# Side-chain swaps in a nanobody against bis(5'-nucleosyl)-tetraphosphatase

The target is bis(5'-nucleosyl)-tetraphosphatase [asymmetrical].

Target sequence: MRRERSAGAVVFNPKIKKYLLLHYPTGHWDFPKGHVEKGEKDVEAAKREIFEETGLEIEILFGFNEIIKYHFKEHGMLIEKKVVYFLGITEKEEVRLSYEHDGYAWLSYEDALNRITYDLSKKVLMKAHLFLQNLGYSS

Starting nanobody, numbered sequentially like the target: EVQLVESGGGLVQAGGSLRLFCAASGFTIGDFDVAWLRQAPGKRREWVALILTDGSAYYADSVKDRFTISRDNAKNTVSLQMNSLKPEDTAIYFCARLVGGDVLLWGQGTQVTVSS

A model of the two together, with the target as the first chain:
């Protein structure tokens, strides 16, 4: 089995009560994420990738992580692609988008839920939203 | 071998149509999301269209209502029907295989040239 590993975060701004989504060069809307490098912890990779892609420094909220796994075969080899999503907050709105992305949006929960391209990522957003409500952040 | 091969490119007059094909070898194309991207001379590669495994399709604003992405699982292909072509559509067109939004495989590209 061949394995690939990425980490990212649901990014929430409590001052404006909005979530950050990026538009990827392949035409989809999703959370910021990137590959975990050799020897790097998942949380470190998430913070690094978000800073590299957006210029944002986020505070990770402990107790939340969601894992998406994709499985597929290629010439009889099973391949597992895994993405770990943390939940982070920032009070900064200014995004310095890397040239690799062609768009971003700060969106309310409902607008973000509708904008996300992949159903599995919508489920991550729903769980993050509930987590934030349980911590006393307003939707 | 695992590969994507684009075909159907060529020279066409403005206002004309072309159909591009992206043929998969070594895997089942219907198991993956597939994107078409293009690169014009001196420009960065840009997204054109995306088809998900469930058949949902998305388009860049510049090609919406003129281009149609579709999949033929029996032929193991994804195609891009391009209507009402403009000189600005001149580019090398690439297809890409995706998992979770990440490109795992690129095609080699096919040239489309739209003369005014």
């Amino acid at each position: 089995m061949r394995r690939e590993r990425s980490a990212g975060a649901v990014v929430f701004n409590p001052k404006i009560k909005k979530y950050l989504l990026l538009h990827y060069p392949t035409g989809h809307w999703d959370f910021p994420k990137g590959h975990v490098e050799k020897g790097e912890k998942d949380v470190e990779a998430a913070k690094r990738e978000i800073f590299e892609e957006t210029g944002l420094e986020i505070e990770i909220l402990f107790g939340f992580n969601e894992i998406i796994k994709y499985h597929f075969k290629e010439h009889g080899m099973l391949i597992e692609k895994k993405v770990v999503y943390f939940l982070g907050i920032t009070e900064k709105e200014e995004v310095r988008l890397s040239y690799e992305h062609d768009g971003y949006a700060w969106l309310s929960y409902e607008d973000a839920l509708n904008r996300i391209t992949y159903d599995l990522s919508k489920k991550v957003l729903m769980k993050a939203h509930l987590f934030l409500q349980n911590l006393g952040y307003s939707s | 071998e695992v590969q994507l091969v684009e075909s159907g490119g060529g020279l066409v007059q403005a206002g004309g149509s072309l159909r591009l094909f992206c043929a998969a070898s070594g895997f089942t194309i219907g198991d993956f999301d597939v994107a078409w991207l293009r690169q014009a001379p001196g420009k960065r590669r840009e997204w054109v269209a995306l088809i998900l495994t469930d058949g949902s399709a998305y388009y860049a604003d510049s090609v919406k209502d003129r281009f149609t992405i579709s999949r033929d699982n029996a032929k193991n292909t994804v195609s891009l029907q391009m209507n009402s072509l403009k000189p600005e559509d001149t580019a090398i067109y690439f297809c890409a295989r995706l998992v979770g939004g990440d490109v795992l495989l690129w095609g080699q590209g096919t040239q489309v040239t739209v003369s005014s």

All structures and binding effects described here are predicted by computation, not measured.

1. The candidate L52M+G101L scores far below the starting sequence, which remains the parent. In the binder, CDR2 Leu52 rests against target Thr117 and Tyr118, and the backbone of CDR3 Gly101 hydrogen-bonds to target Thr26. The candidate has no reliable binding geometry, and either swap could be responsible.

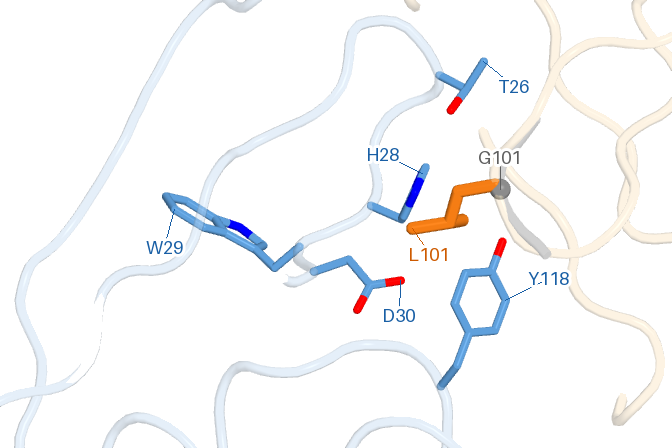
G101L overlaid on the parent's pose near target Thr26, His28 and Tyr118, with the old side chain gray, the new one orange and target residues blue. In every panel, a dashed line is a polar contact in that particular model; some don't hold up in repeat predictions, and the text doesn't count them.

2. D102Q ranks far worse than the parent sequence. Binder Asp102, in CDR3, forms salt bridges with target Lys33 and Lys81. Glutamine is polar but neutral, and the model finds no convincing placement for this candidate. The negative charge probably helps anchor the loop.

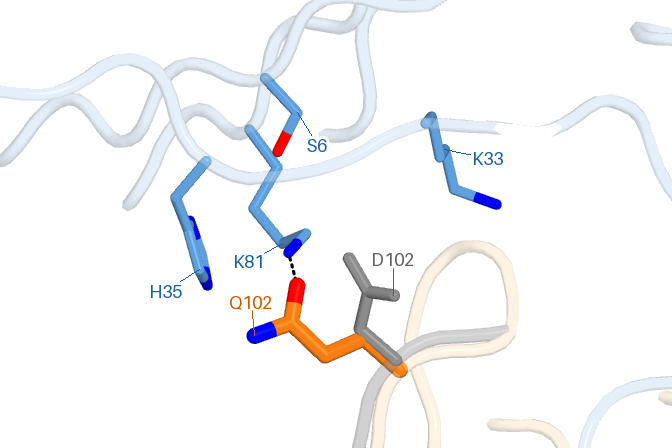
D102Q beside target Lys33, His35 and Lys81.

3. G101T is predicted to stabilize the complex and enters the parent sequence. Glycine offers only its backbone bond to target Thr26. Threonine instead packs against target Tyr24, His28 and Lys33 and hydrogen-bonds to Lys33, so it appears to fill a small, partly polar space. The backbone of binder Gly100 also gains a bond to target Tyr118.

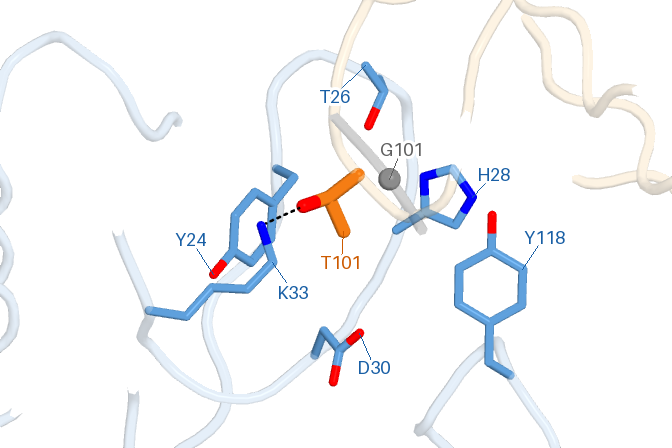
G101T among target Tyr24, Thr26, His28 and Lys33.

4. With L98V+G100F, predicted binding is improved, and both CDR3 swaps are carried forward. Binder Val98 touches target Thr26, as leucine does. Phe100 keeps the backbone bond to target Tyr118, adds one to His28, and lays its ring against Lys33, Ile68, Tyr70, Val83 and Tyr118. Binder Asp33 also gains a hydrogen bond to target His28. Covering this largely nonpolar patch plausibly helps, but neither swap is tested alone.

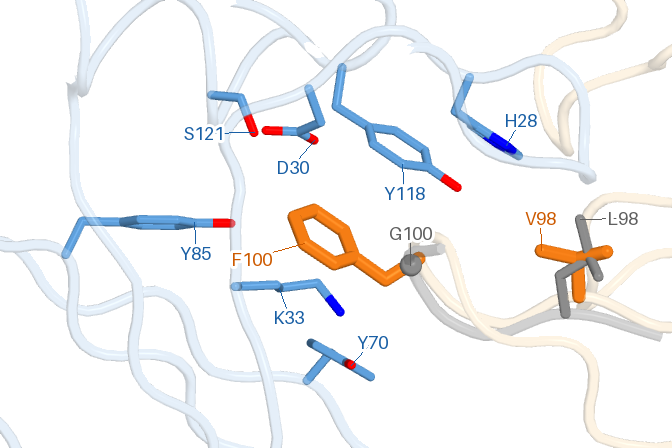
L98V+G100F near target His28, Lys33, Tyr70 and Tyr118.

5. D102L is predicted to destabilize the complex greatly and is discarded. Leucine cannot replace the salt bridges to target Lys33 and Lys81 and makes no lasting contact of its own. The nanobody shifts, and its framework Arg44 loses hold of target Tyr99. As with glutamine, the missing charge is the likely cause.

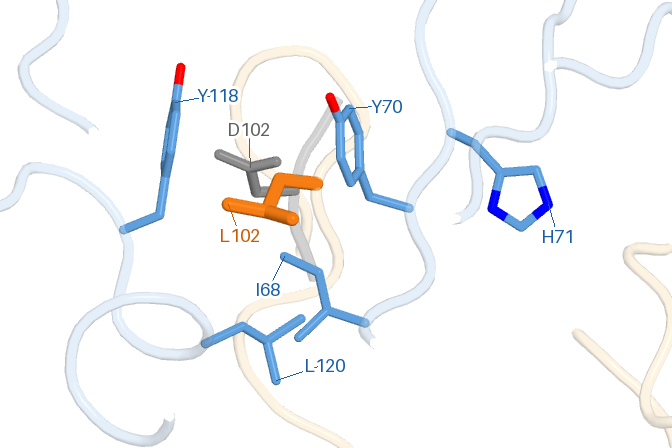
D102L in superimposed designs, with target Ile68, Tyr70 and Tyr118.

6. The candidate D33P scores far below the parent sequence. In CDR1, binder Asp33 hydrogen-bonds to target His28 and Tyr118. Proline has no polar side chain to make these bonds, and it restricts the backbone. The modelled nanobody docks differently, with Pro33 against target Leu135, outside the original site.

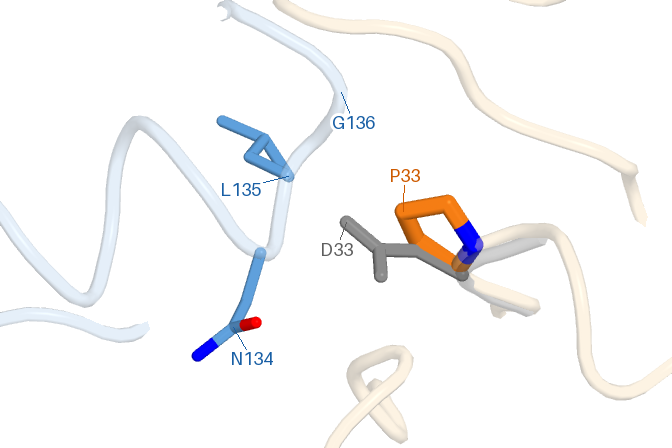
D33P in superimposed designs, with target Asn134, Leu135 and Gly136.

7. D33Y also ranks far worse, leaving the parent sequence in place. Tyrosine can form hydrogen bonds, but it is neutral and much larger than aspartate, and no dependable pose emerges. Together with the proline result, this suggests that target His28 and Tyr118 suit a short, acidic partner.

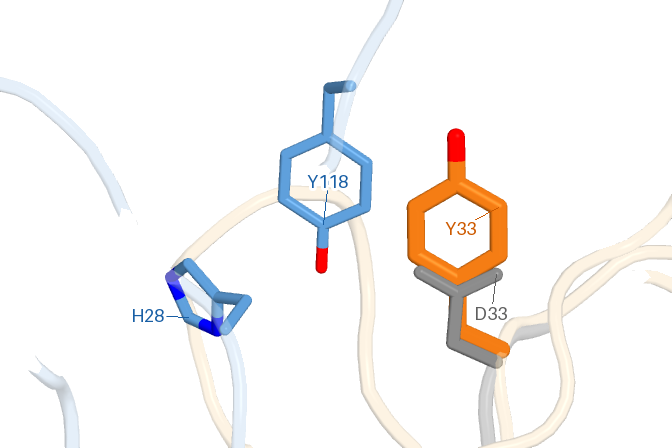
D33Y next to target His28 and Tyr118.

8. Y58F leaves predicted binding essentially unchanged, and the parent sequence keeps tyrosine. Either ring at this CDR2 position lies against target Thr117, so the hydroxyl seems to contribute little.

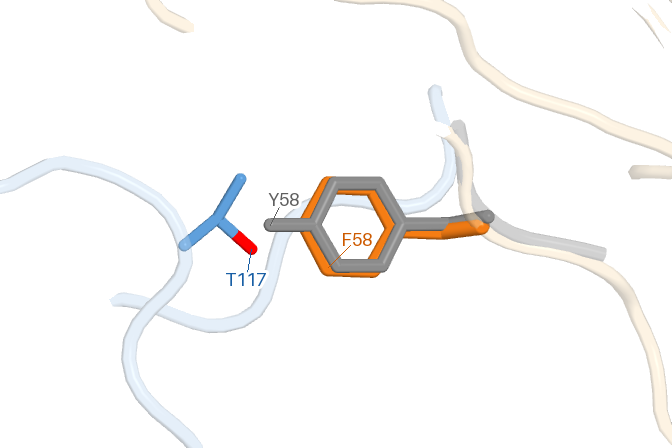
Y58F beside target Thr117.

9. T101R is predicted to diminish binding sharply and is not kept. Binder Thr101 fits among target Tyr24, His28, Asp30 and Lys33. Arginine retains much of that packing and hydrogen-bonds to Tyr24, but it loses the bond to Lys33 and brings a positive charge close to that lysine. Repulsion probably outweighs the new contacts.

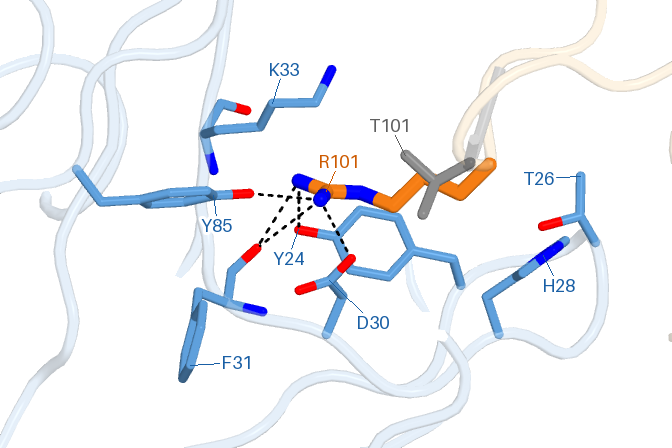
T101R among target Tyr24, His28, Asp30 and Lys33.

10. F100L scores above the parent sequence and replaces it. Leucine keeps the packing on target Ile68 and Tyr70 and reaches Lys81, while giving up the ring's contacts with Lys33, Val83 and Tyr118. Its backbone bonds to Lys33 and Tyr118, rather than His28 and Tyr118. Elsewhere, the backbone of binder Asp31 gains a bond to target Tyr70, and binder Val98 meets target His28. The smaller hydrophobic side chain may let the neighboring residues settle more closely.

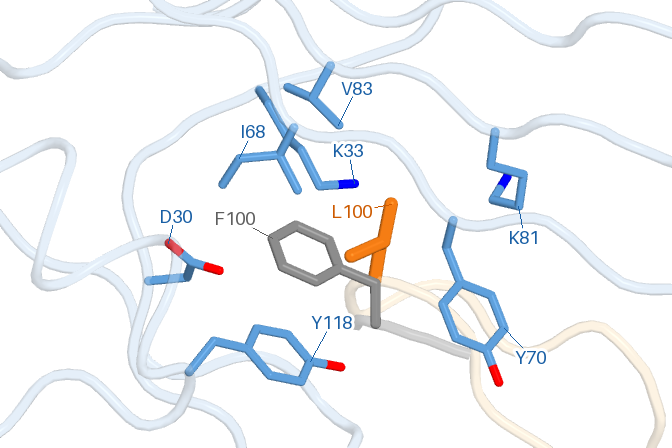
F100L near target Lys33, Ile68, Tyr70 and Lys81.

11. With Y58Q+L100R, predicted binding is greatly reduced, and neither swap is retained. Binder Gln58 only grazes target Thr117 and Gly27. Arg100 touches target Tyr70 and Tyr118 but loses leucine's contacts with Ile68, Lys81 and Lys33, while binder Asp31 and Phe32 lose their contacts with target Tyr70 and Phe72. A positive charge seems ill suited to a nonpolar patch bordered by lysines, though the loss of the ring at 58 may also matter.

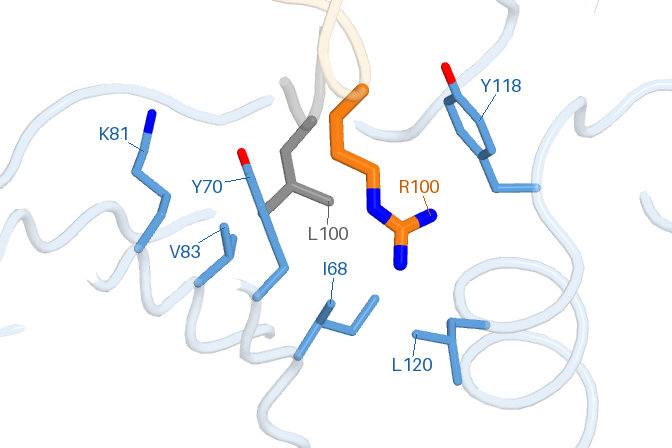
L100R near target Ile68, Tyr70, Lys81 and Tyr118.

12. The reversal T101G ranks far worse, so threonine stays. Glycine recovers its backbone bond to target Thr26 but gives up the packing on Tyr24, His28, Asp30 and Lys33 and the bonds to Lys33 and Tyr118. Binder Asp33 and Val98 also lose contact with target His28. Threonine thus appears to support its neighbors as well as making contacts of its own.

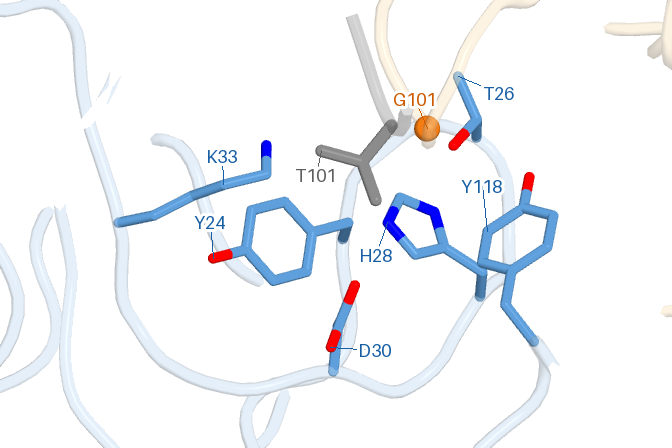
T101G among target Tyr24, Thr26, His28 and Lys33.

13. R97T+T101V is predicted to destabilize the complex severely and is set aside. One swap removes the salt bridge from binder Arg97, in CDR3, to target Glu74. The other preserves threonine's shape but removes the hydroxyl available to target Lys33. Both losses could matter, and with no trustworthy pose or single-swap comparison they cannot be separated.

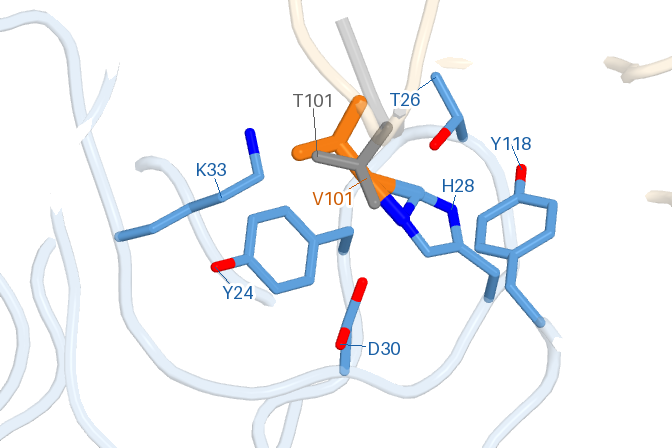
T101V among target Tyr24, His28, Asp30 and Lys33.

14. The candidate L100H scores below the parent sequence, so leucine stays. Histidine packs against target Lys33, Tyr70, Val83 and Tyr118, much as phenylalanine does, but misses Ile68 and Lys81. Its backbone no longer bonds to Tyr118, and binder Asp31 loses its bond to target Tyr70. A polar ring probably matches this patch less well than leucine.

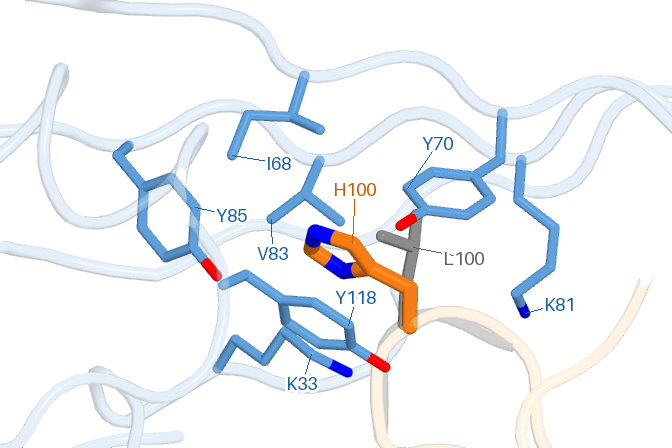
L100H near target Lys33, Ile68, Tyr70 and Val83.

15. Y58R+D102Y ranks far worse than the parent sequence and is dropped. The swaps replace the binder's ring against target Thr117 and remove its salt bridges to target Lys33 and Lys81, and no credible pose results. The outcome agrees with the other swaps at 102, although Arg58 may contribute.

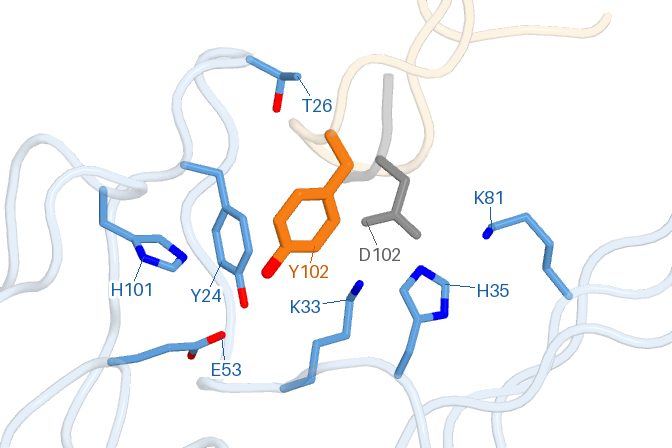
D102Y overlaid on the parent's pose near target Lys33, His35 and Lys81.

The best design is candidate 10, which carries L98V+G100L+G101T. It ranks far better than the starting nanobody, and its interface is predicted with confidence.

Final sequence: EVQLVESGGGLVQAGGSLRLFCAASGFTIGDFDVAWLRQAPGKRREWVALILTDGSAYYADSVKDRFTISRDNAKNTVSLQMNSLKPEDTAIYFCARVVLTDVLLWGQGTQVTVSS

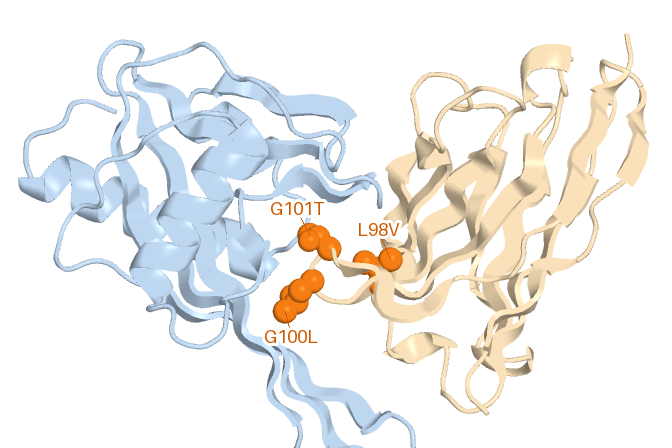
The final complex, with the target pale blue, the binder pale orange and the side chains that differ from the start as orange spheres.

Against this target, the predictions favor a CDR3 with closely matched side chains at positions 100 to 102. Binder position 100 does best with a medium-sized hydrophobic residue, leucine, against target Ile68, Tyr70 and Lys81. Position 101 favors small, polar threonine, which packs by target Tyr24 and His28 and bonds to Lys33. Position 102 favors aspartate, paired with target Lys33 and Lys81. Outside CDR3, binder Asp33 is preferred opposite target His28 and Tyr118, and position 58 accepts tyrosine or phenylalanine against target Thr117.

The model also places binder Arg97 by target Glu74, Trp47 and Val98 by target Thr26, and Phe32, Val99 and Leu104 on target Phe72, though none is tested alone. The predictions argue against replacing either the aspartate at 33 or the one at 102, putting glycine at 101 or histidine at 100, and bringing positive charge close to target Lys33.